Substitutions in a nanobody against CutA

The target is the divalent-cation tolerance protein CutA from Rickettsiales.

Target sequence: MHNFSLIYVTCKNKNEANSIATILVEEKLVACANIINSVKSIYYYNNQIHYDNEVILILKTQSKLFDEVRLRILKIHSYESPCIVEIKISNGEKSFLDWIISSTSI

Starting nanobody, numbered sequentially along the chain: EVQLVESGGGLVQAGGSLRLSCAASGRTSGIRISGWFRQAPGKERTFVARISWLSGYTYYADSVKGRFTISRDNAKNTVYLQMNSLKPEDTAIYYCAANVSTGGPPDKIYWGQGTQVTVSS

A model of the two together, with the target as the first chain:
Amino acid sequence: MHNFSLIYVTCKNKNEANSIATILVEEKLVACANIINSVKSIYYYNNQIHYDNEVILILKTQSKLFDEVRLRILKIHSYESPCIVEIKISNGEKSFLDWIISSTSI
Amino acid sequence: EVQLVESGGGLVQAGGSLRLSCAASGRTSGIRISGWFRQAPGKERTFVARISWLSGYTYYADSVKGRFTISRDNAKNTVYLQMNSLKPEDTAIYYCAANVSTGGPPDKIYWGQGTQVTVSS
């Protein structure tokens, strides 16, 4: 039985997202990546609201690879504590899910 | 177009070590990932370890972390599996595998014939 996940990652800029995505795809740790530019991040810190521009990186892989993808990202990512979260895929088009398996298997 | 030949299997006492080799020949320029799998008697083939040919990044099954080390020698087109602190549970046929880019999905997978590792208690 195969389970699938999106992995949601925020990056400081496009170059970082592209670098992480390229490494993970080449190493067959993820099947593919989507990069969403020009994301406004809003958060409360040190008693005030902060606004940052960031990039969202969305990775598609088998759930069993999440921990390895997370550890790999931590070695590459510029942030000390980057957002790396797993979003389980409950269902999907069969041919696409099969492609995730083949793209991340040896 | 790629041939994989394993060597280094054998009989060893528990706690001992073995080093497996997997020599690749043929059109090796397209190899992306090489790895080792094993199949114990009556069981399904299971993942052991893999290494990226480009980056050298390694990934291991939990059951072998800390005991096994996968490595590569680019000049010899050879991948190694150093197996230390062997346990009877490691007894299996060990298979070398390689994912080779074909210019489009999916990659083609090549397998060696396997080498027997037997760990006696």

All structures and binding outcomes here are computed predictions, not measurements.

1. Judge the L54K variant: does predicted binding drop? Result: No, it climbs. In the binder's CDR2, Leu54 rests against the target's Glu26, and lysine keeps that contact. A positive side chain probably suits this acidic neighbor better, although no salt bridge appears. L54K is carried forward.

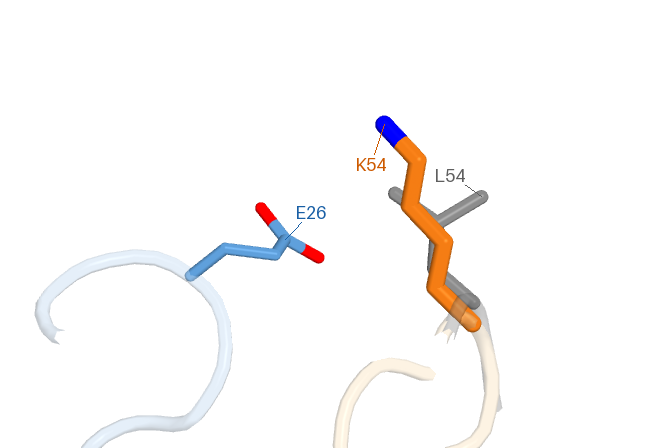
L54K beside target Glu26, with the old side chain in gray, the new one in orange and target residues in blue. Only one of the repeated predictions is pictured each time, with dashes for its possible hydrogen bonds; the text follows the consensus of the predictions, so the two can differ.

2. How does K54T/S55K look for binding? Result: Very poor; predicted binding deteriorates sharply. Before the change, the binder's Lys54 touches target Glu26 and its Ser55 hydrogen-bonds to target Glu27. Afterward, no reliable bound arrangement emerges. Lysine may be too long for position 55, but either substitution could be responsible.

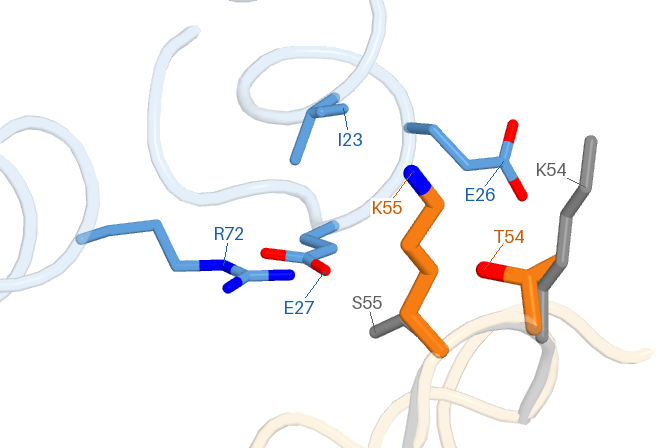
K54T/S55K laid onto the earlier design's pose, near target Ile23, Glu26, Glu27 and Arg72.

3. Would the A97V variant bind less well than the best design so far? Result: No, it is expected to bind about as well. Ala97 in CDR3 only grazes target Ile106, while valine sits against it. The binder's Phe47 and Arg50 also gain contact with Ile106, but its Ile109 loses contact, so the changes may cancel. Ala97 stays.

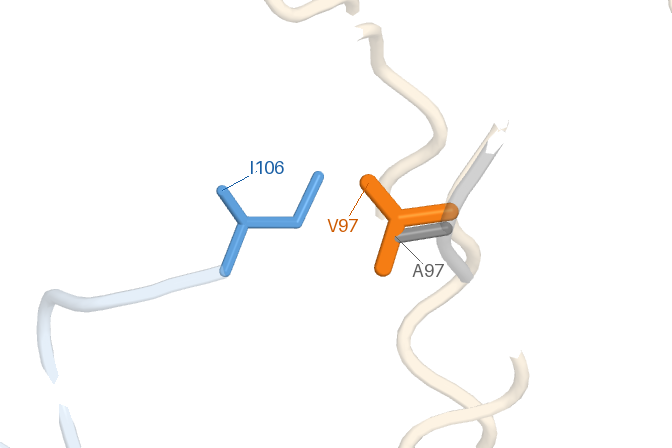
A97V beside target Ile106.

4. Does A97P impair binding? Result: Yes, predicted binding is severely impaired. The binder's Ala97 has little contact with target Ile106 to lose, yet the variant cannot be placed with confidence. Since valine is tolerated here, proline's rigid ring and missing backbone NH probably disturb the base of CDR3.

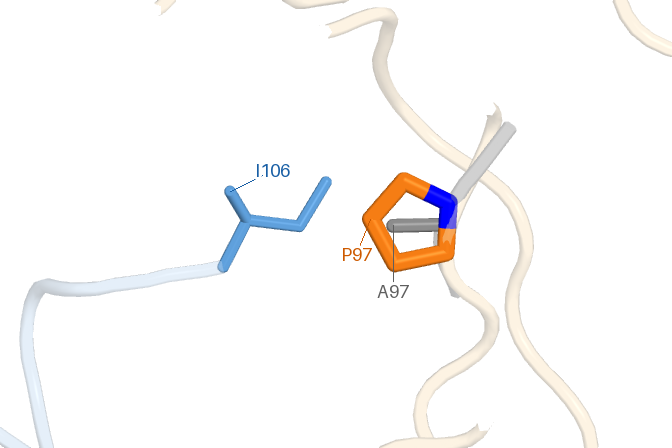
A97P laid onto the earlier design's pose, near target Ile106.

5. Judge the G35P/N99G variant: does modelled binding drop? Result: Yes, steeply. Gly35 in CDR1 brushes target Ile106, and Asn99 in CDR3 lies against target Lys28 and Ile106. The variant has no dependable pose. Proline could strain the backbone and glycine removes a contacting side chain, but their effects cannot be separated.

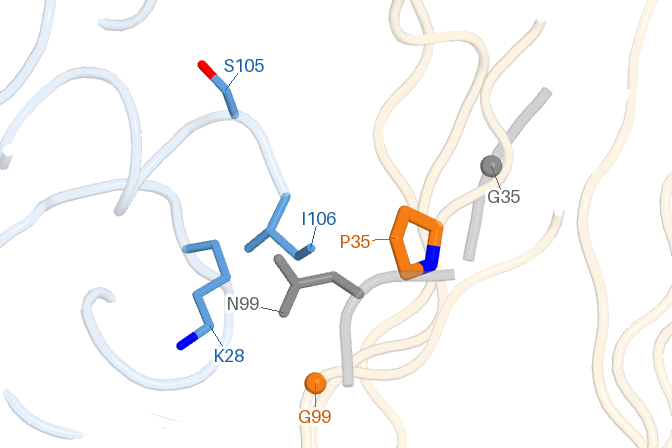
G35P/N99G with target Lys28, Ser105 and Ile106.

6. How does Y57R look for binding? Result: Very poor; computed binding falls a long way. Tyr57 in CDR2 fits against target Glu27, Leu29 and Arg72 and hydrogen-bonds to Glu68. With arginine, no convincing complex forms in the model. The likely costs are the lost aromatic surface and a new positive charge near the target's Arg72.

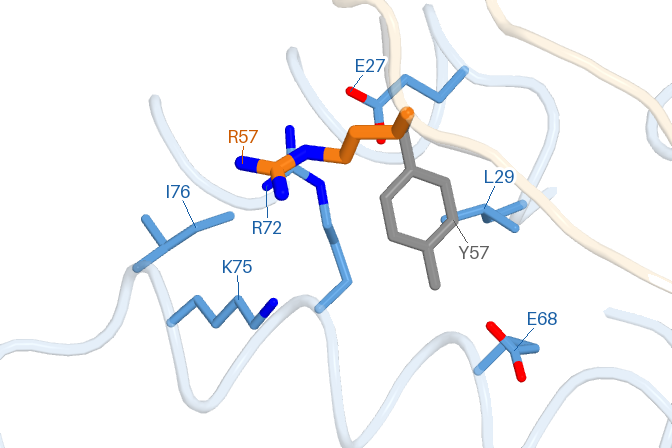
Y57R laid onto the earlier design's pose, near target Glu27, Leu29, Glu68 and Arg72.

7. Would the R32T variant bind less well than the best design so far? Result: Yes, it is predicted to bind far less well. Arg32 in CDR1 hydrogen-bonds to the backbone of target Val25 and Glu26 and leans on Lys28 despite their like charges. Threonine leaves the binder's placement uncertain, probably because it is too short to make those bonds.

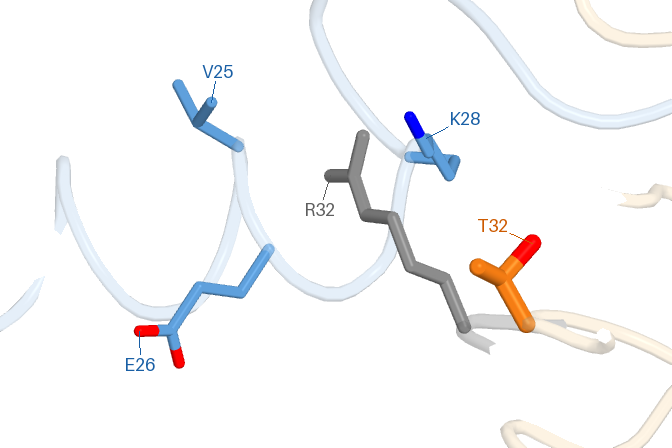
R32T with target Val25, Glu26 and Lys28.

8. Does R50D impair binding? Result: Yes, predicted binding suffers badly. Arg50 in CDR2 hydrogen-bonds to the backbone of target Glu27, Lys28 and Thr104, bridging two distant parts of the sequence. The aspartate variant finds no trustworthy pose. Backbone carbonyl oxygens need hydrogen-bond donors, which a short carboxylate presumably cannot supply.

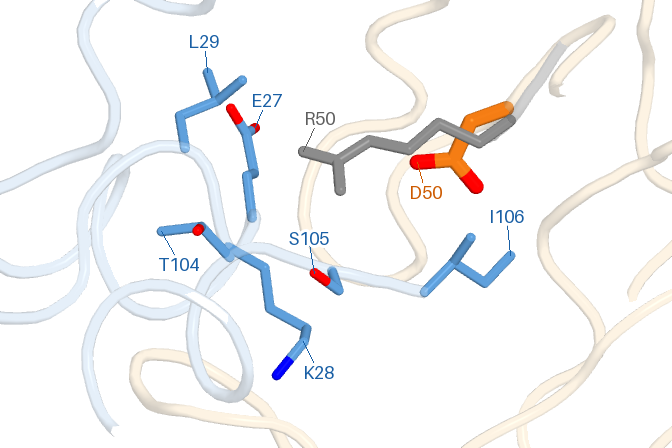
R50D laid onto the earlier design's pose, near target Glu27, Lys28 and Thr104.

9. Judge the I109V variant: does predicted binding drop? Result: No, it rises. Ile109 in CDR3 makes a hydrophobic contact with target Ile106, and valine keeps it with one carbon fewer. The smaller side chain may fit more comfortably, though the contacts alone do not explain the gain. I109V joins L54K in the best design so far.

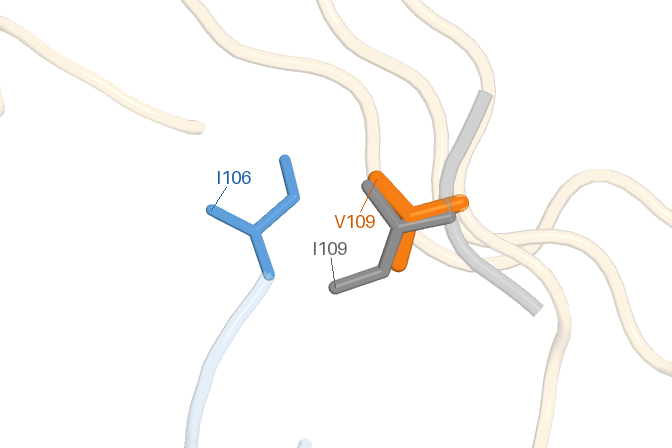
I109V beside target Ile106.

10. How does I33P/R50W look for binding? Result: Very poor; modelled binding is much weaker. Ile33 in CDR1 contacts target Glu27, Lys28 and Ile106, while the binder's Arg50 bonds to the backbone of Lys28 and Thr104. The variant yields no credible arrangement. Losing arginine might suffice, as trial 8 suggests, but proline could also distort CDR1.

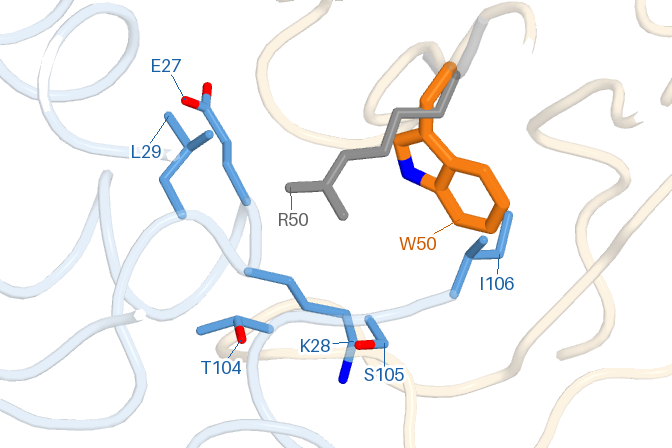
R50W laid onto the earlier design's pose, near target Lys28, Thr104 and Ile106.

11. Would the I33V variant bind less well than the best design so far? Result: No, predicted binding is about the same. Valine keeps the contacts that the binder's Ile33 makes with target Lys28 and Ile106, but no longer reaches Glu27. The binder's Ser52 now touches Glu27, perhaps compensating. Ile33 is retained.

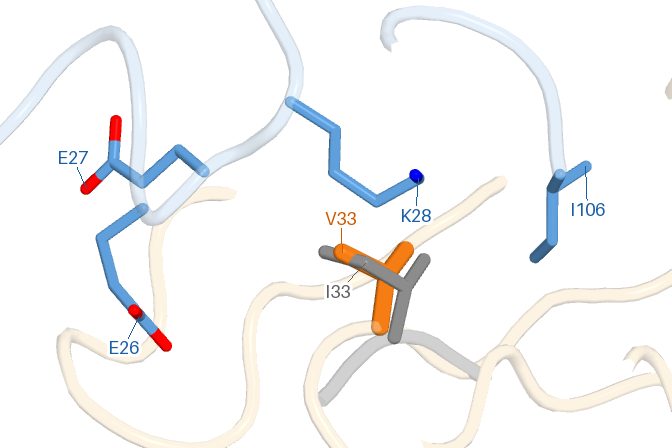
I33V with target Glu27, Lys28 and Ile106.

12. Does R32I/K54L impair binding? Result: Yes, computed binding is greatly impaired. By now the binder's Arg32 adds a salt bridge with target Glu26 to its backbone bonds, while its Lys54 only skims Glu26. Replacing both with hydrophobic residues leaves no reliable pose. Arginine is probably the larger loss, since the starting design binds in the model with Leu54, but this trial does not isolate it.

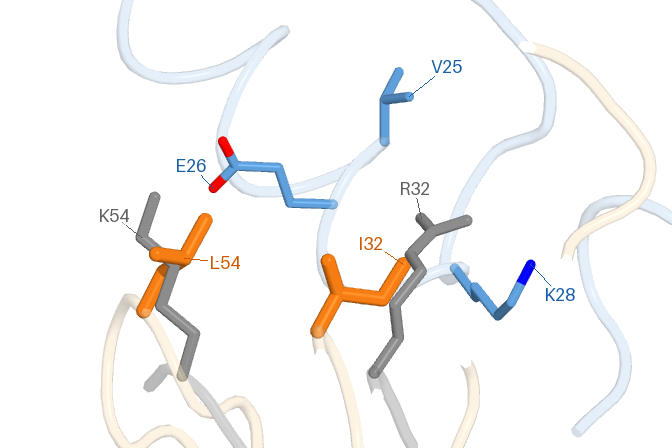
R32I/K54L with target Val25, Glu26 and Lys28.

13. Judge the R32N variant: does predicted binding drop? Result: Yes, it drops. The binder loses Arg32's bonds to target Val25 and Glu26 and its contact with Lys28, and asparagine makes no consistent contact in their place. The decline is milder than with threonine, but polarity without arginine's reach and charge appears insufficient.

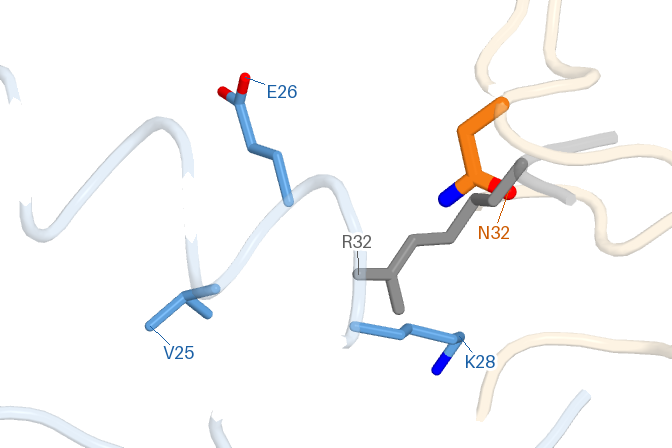
R32N with target Val25, Glu26 and Lys28.

14. How does R50T look for binding? Result: Very poor; expected binding declines sharply. Without the binder's Arg50 bonding to the backbone of target Lys28 and Thr104, the model settles on no convincing complex. Threonine is uncharged, so the problem at this position seems to be the absence of a long donor, beyond any repulsion from aspartate.

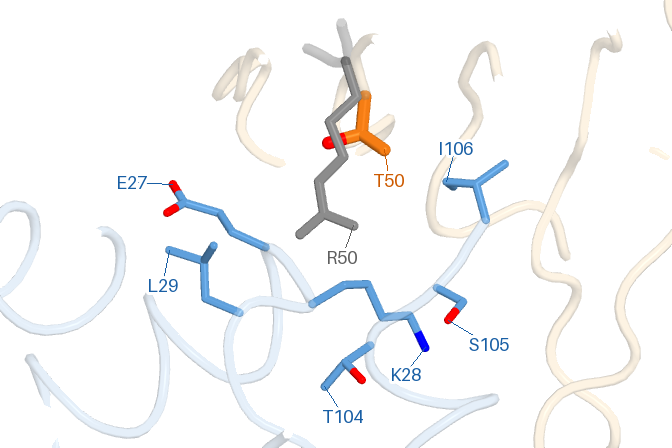
R50T with target Lys28 and Thr104.

15. Would the D107Q variant bind less well than the best design so far? Result: Yes, far less well in the prediction. Asp107 in CDR3 forms a salt bridge with target Lys28, which neutral glutamine scarcely reaches. The binder's Arg32 also loses its bond to the backbone of target Val25, suggesting that the charge pair helps steady neighboring contacts.

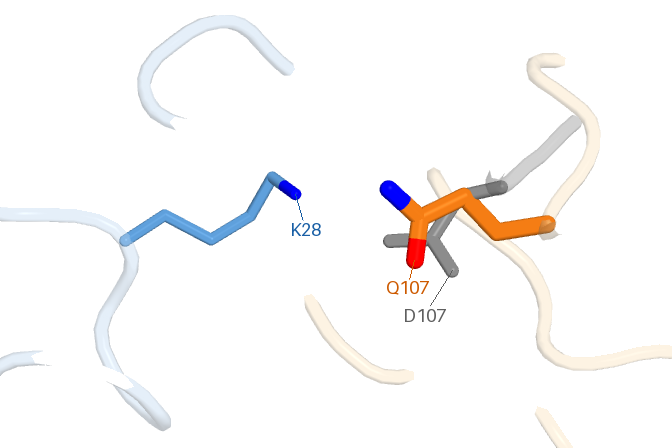
D107Q beside target Lys28.

16. Does S55T impair binding? Result: No, it improves predicted binding. The binder's Ser55 hydrogen-bonds to target Glu27, and threonine preserves that bond while also nestling against the glutamate. Its extra methyl group plausibly adds contact without displacing the hydroxyl. S55T is carried forward.

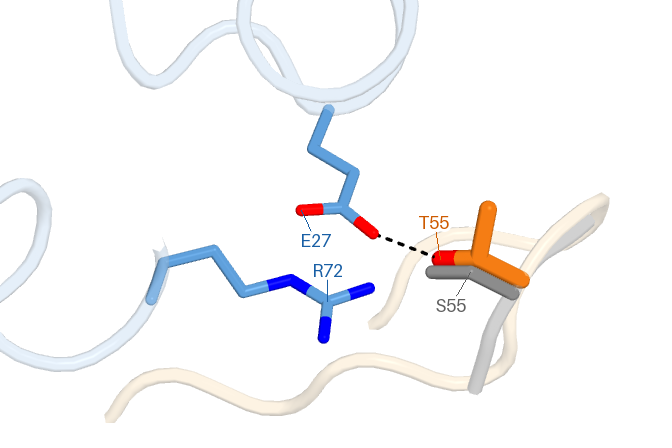
S55T with target Glu27 and Arg72.

17. Judge the Y59L/D107E variant: does modelled binding drop? Result: No, it climbs. Tyr59 in CDR2 touches target Leu65 and Glu68, while leucine touches only Glu68. The binder's Glu107 keeps the salt bridge with target Lys28, consistent with a need for negative charge there. The contacts do not explain the gain, and neither substitution can be credited alone. Both are kept.

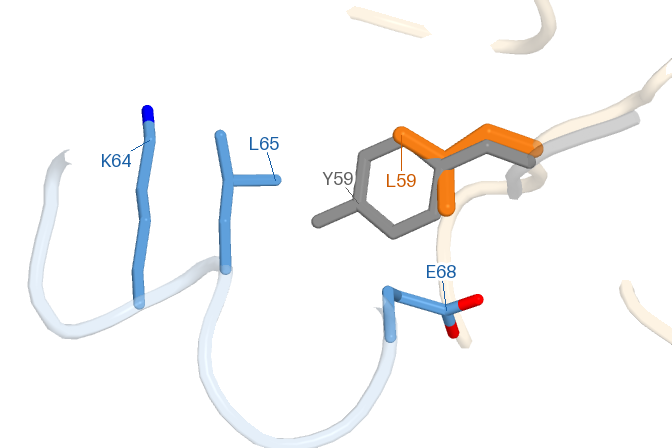
Y59L with target Lys64, Leu65 and Glu68.

The best design overall carries L54K/S55T/Y59L/D107E/I109V. It is predicted to bind far better than the starting nanobody, with a confidently modelled interface.

Final sequence: EVQLVESGGGLVQAGGSLRLSCAASGRTSGIRISGWFRQAPGKERTFVARISWKTGYTLYADSVKGRFTISRDNAKNTVYLQMNSLKPEDTAIYYCAANVSTGGPPEKVYWGQGTQVTVSS

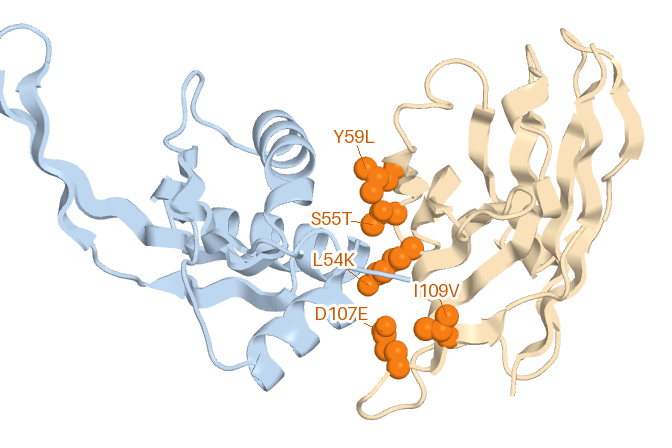
The final complex, with the target in pale blue, the binder in pale orange and side chains that differ from the start as orange spheres.

The predictions favor a binder that grips the target's Val25 to Leu29, where a helix runs into a loop, together with Thr104 to Ile106. The core requirements are arginines at binder positions 32 and 50 to bond to the target's backbone, an acidic residue at 107 to pair with target Lys28, and tyrosine at 57 to cover target Glu27, Leu29 and Arg72 and bond to Glu68.

Around these, the models favor binder Lys54 beside target Glu26 and a small hydroxyl side chain, preferably threonine, at 55 for target Glu27. Target Ile106 suits hydrophobic company from binder Ile33 (or valine), Phe37 and Val109. In the final model, the binder's Asn99 also bonds to the backbone of target Ser105, and its Leu59 and framework Lys65 meet target Glu68, the lysine through a salt bridge.

The predictions argue against shortening either arginine, neutralizing position 107, replacing Tyr57 with arginine or putting proline at 97. Prolines at 33 and 35, glycine at 99 and lysine at 55 also warrant caution, though each appears only alongside another substitution.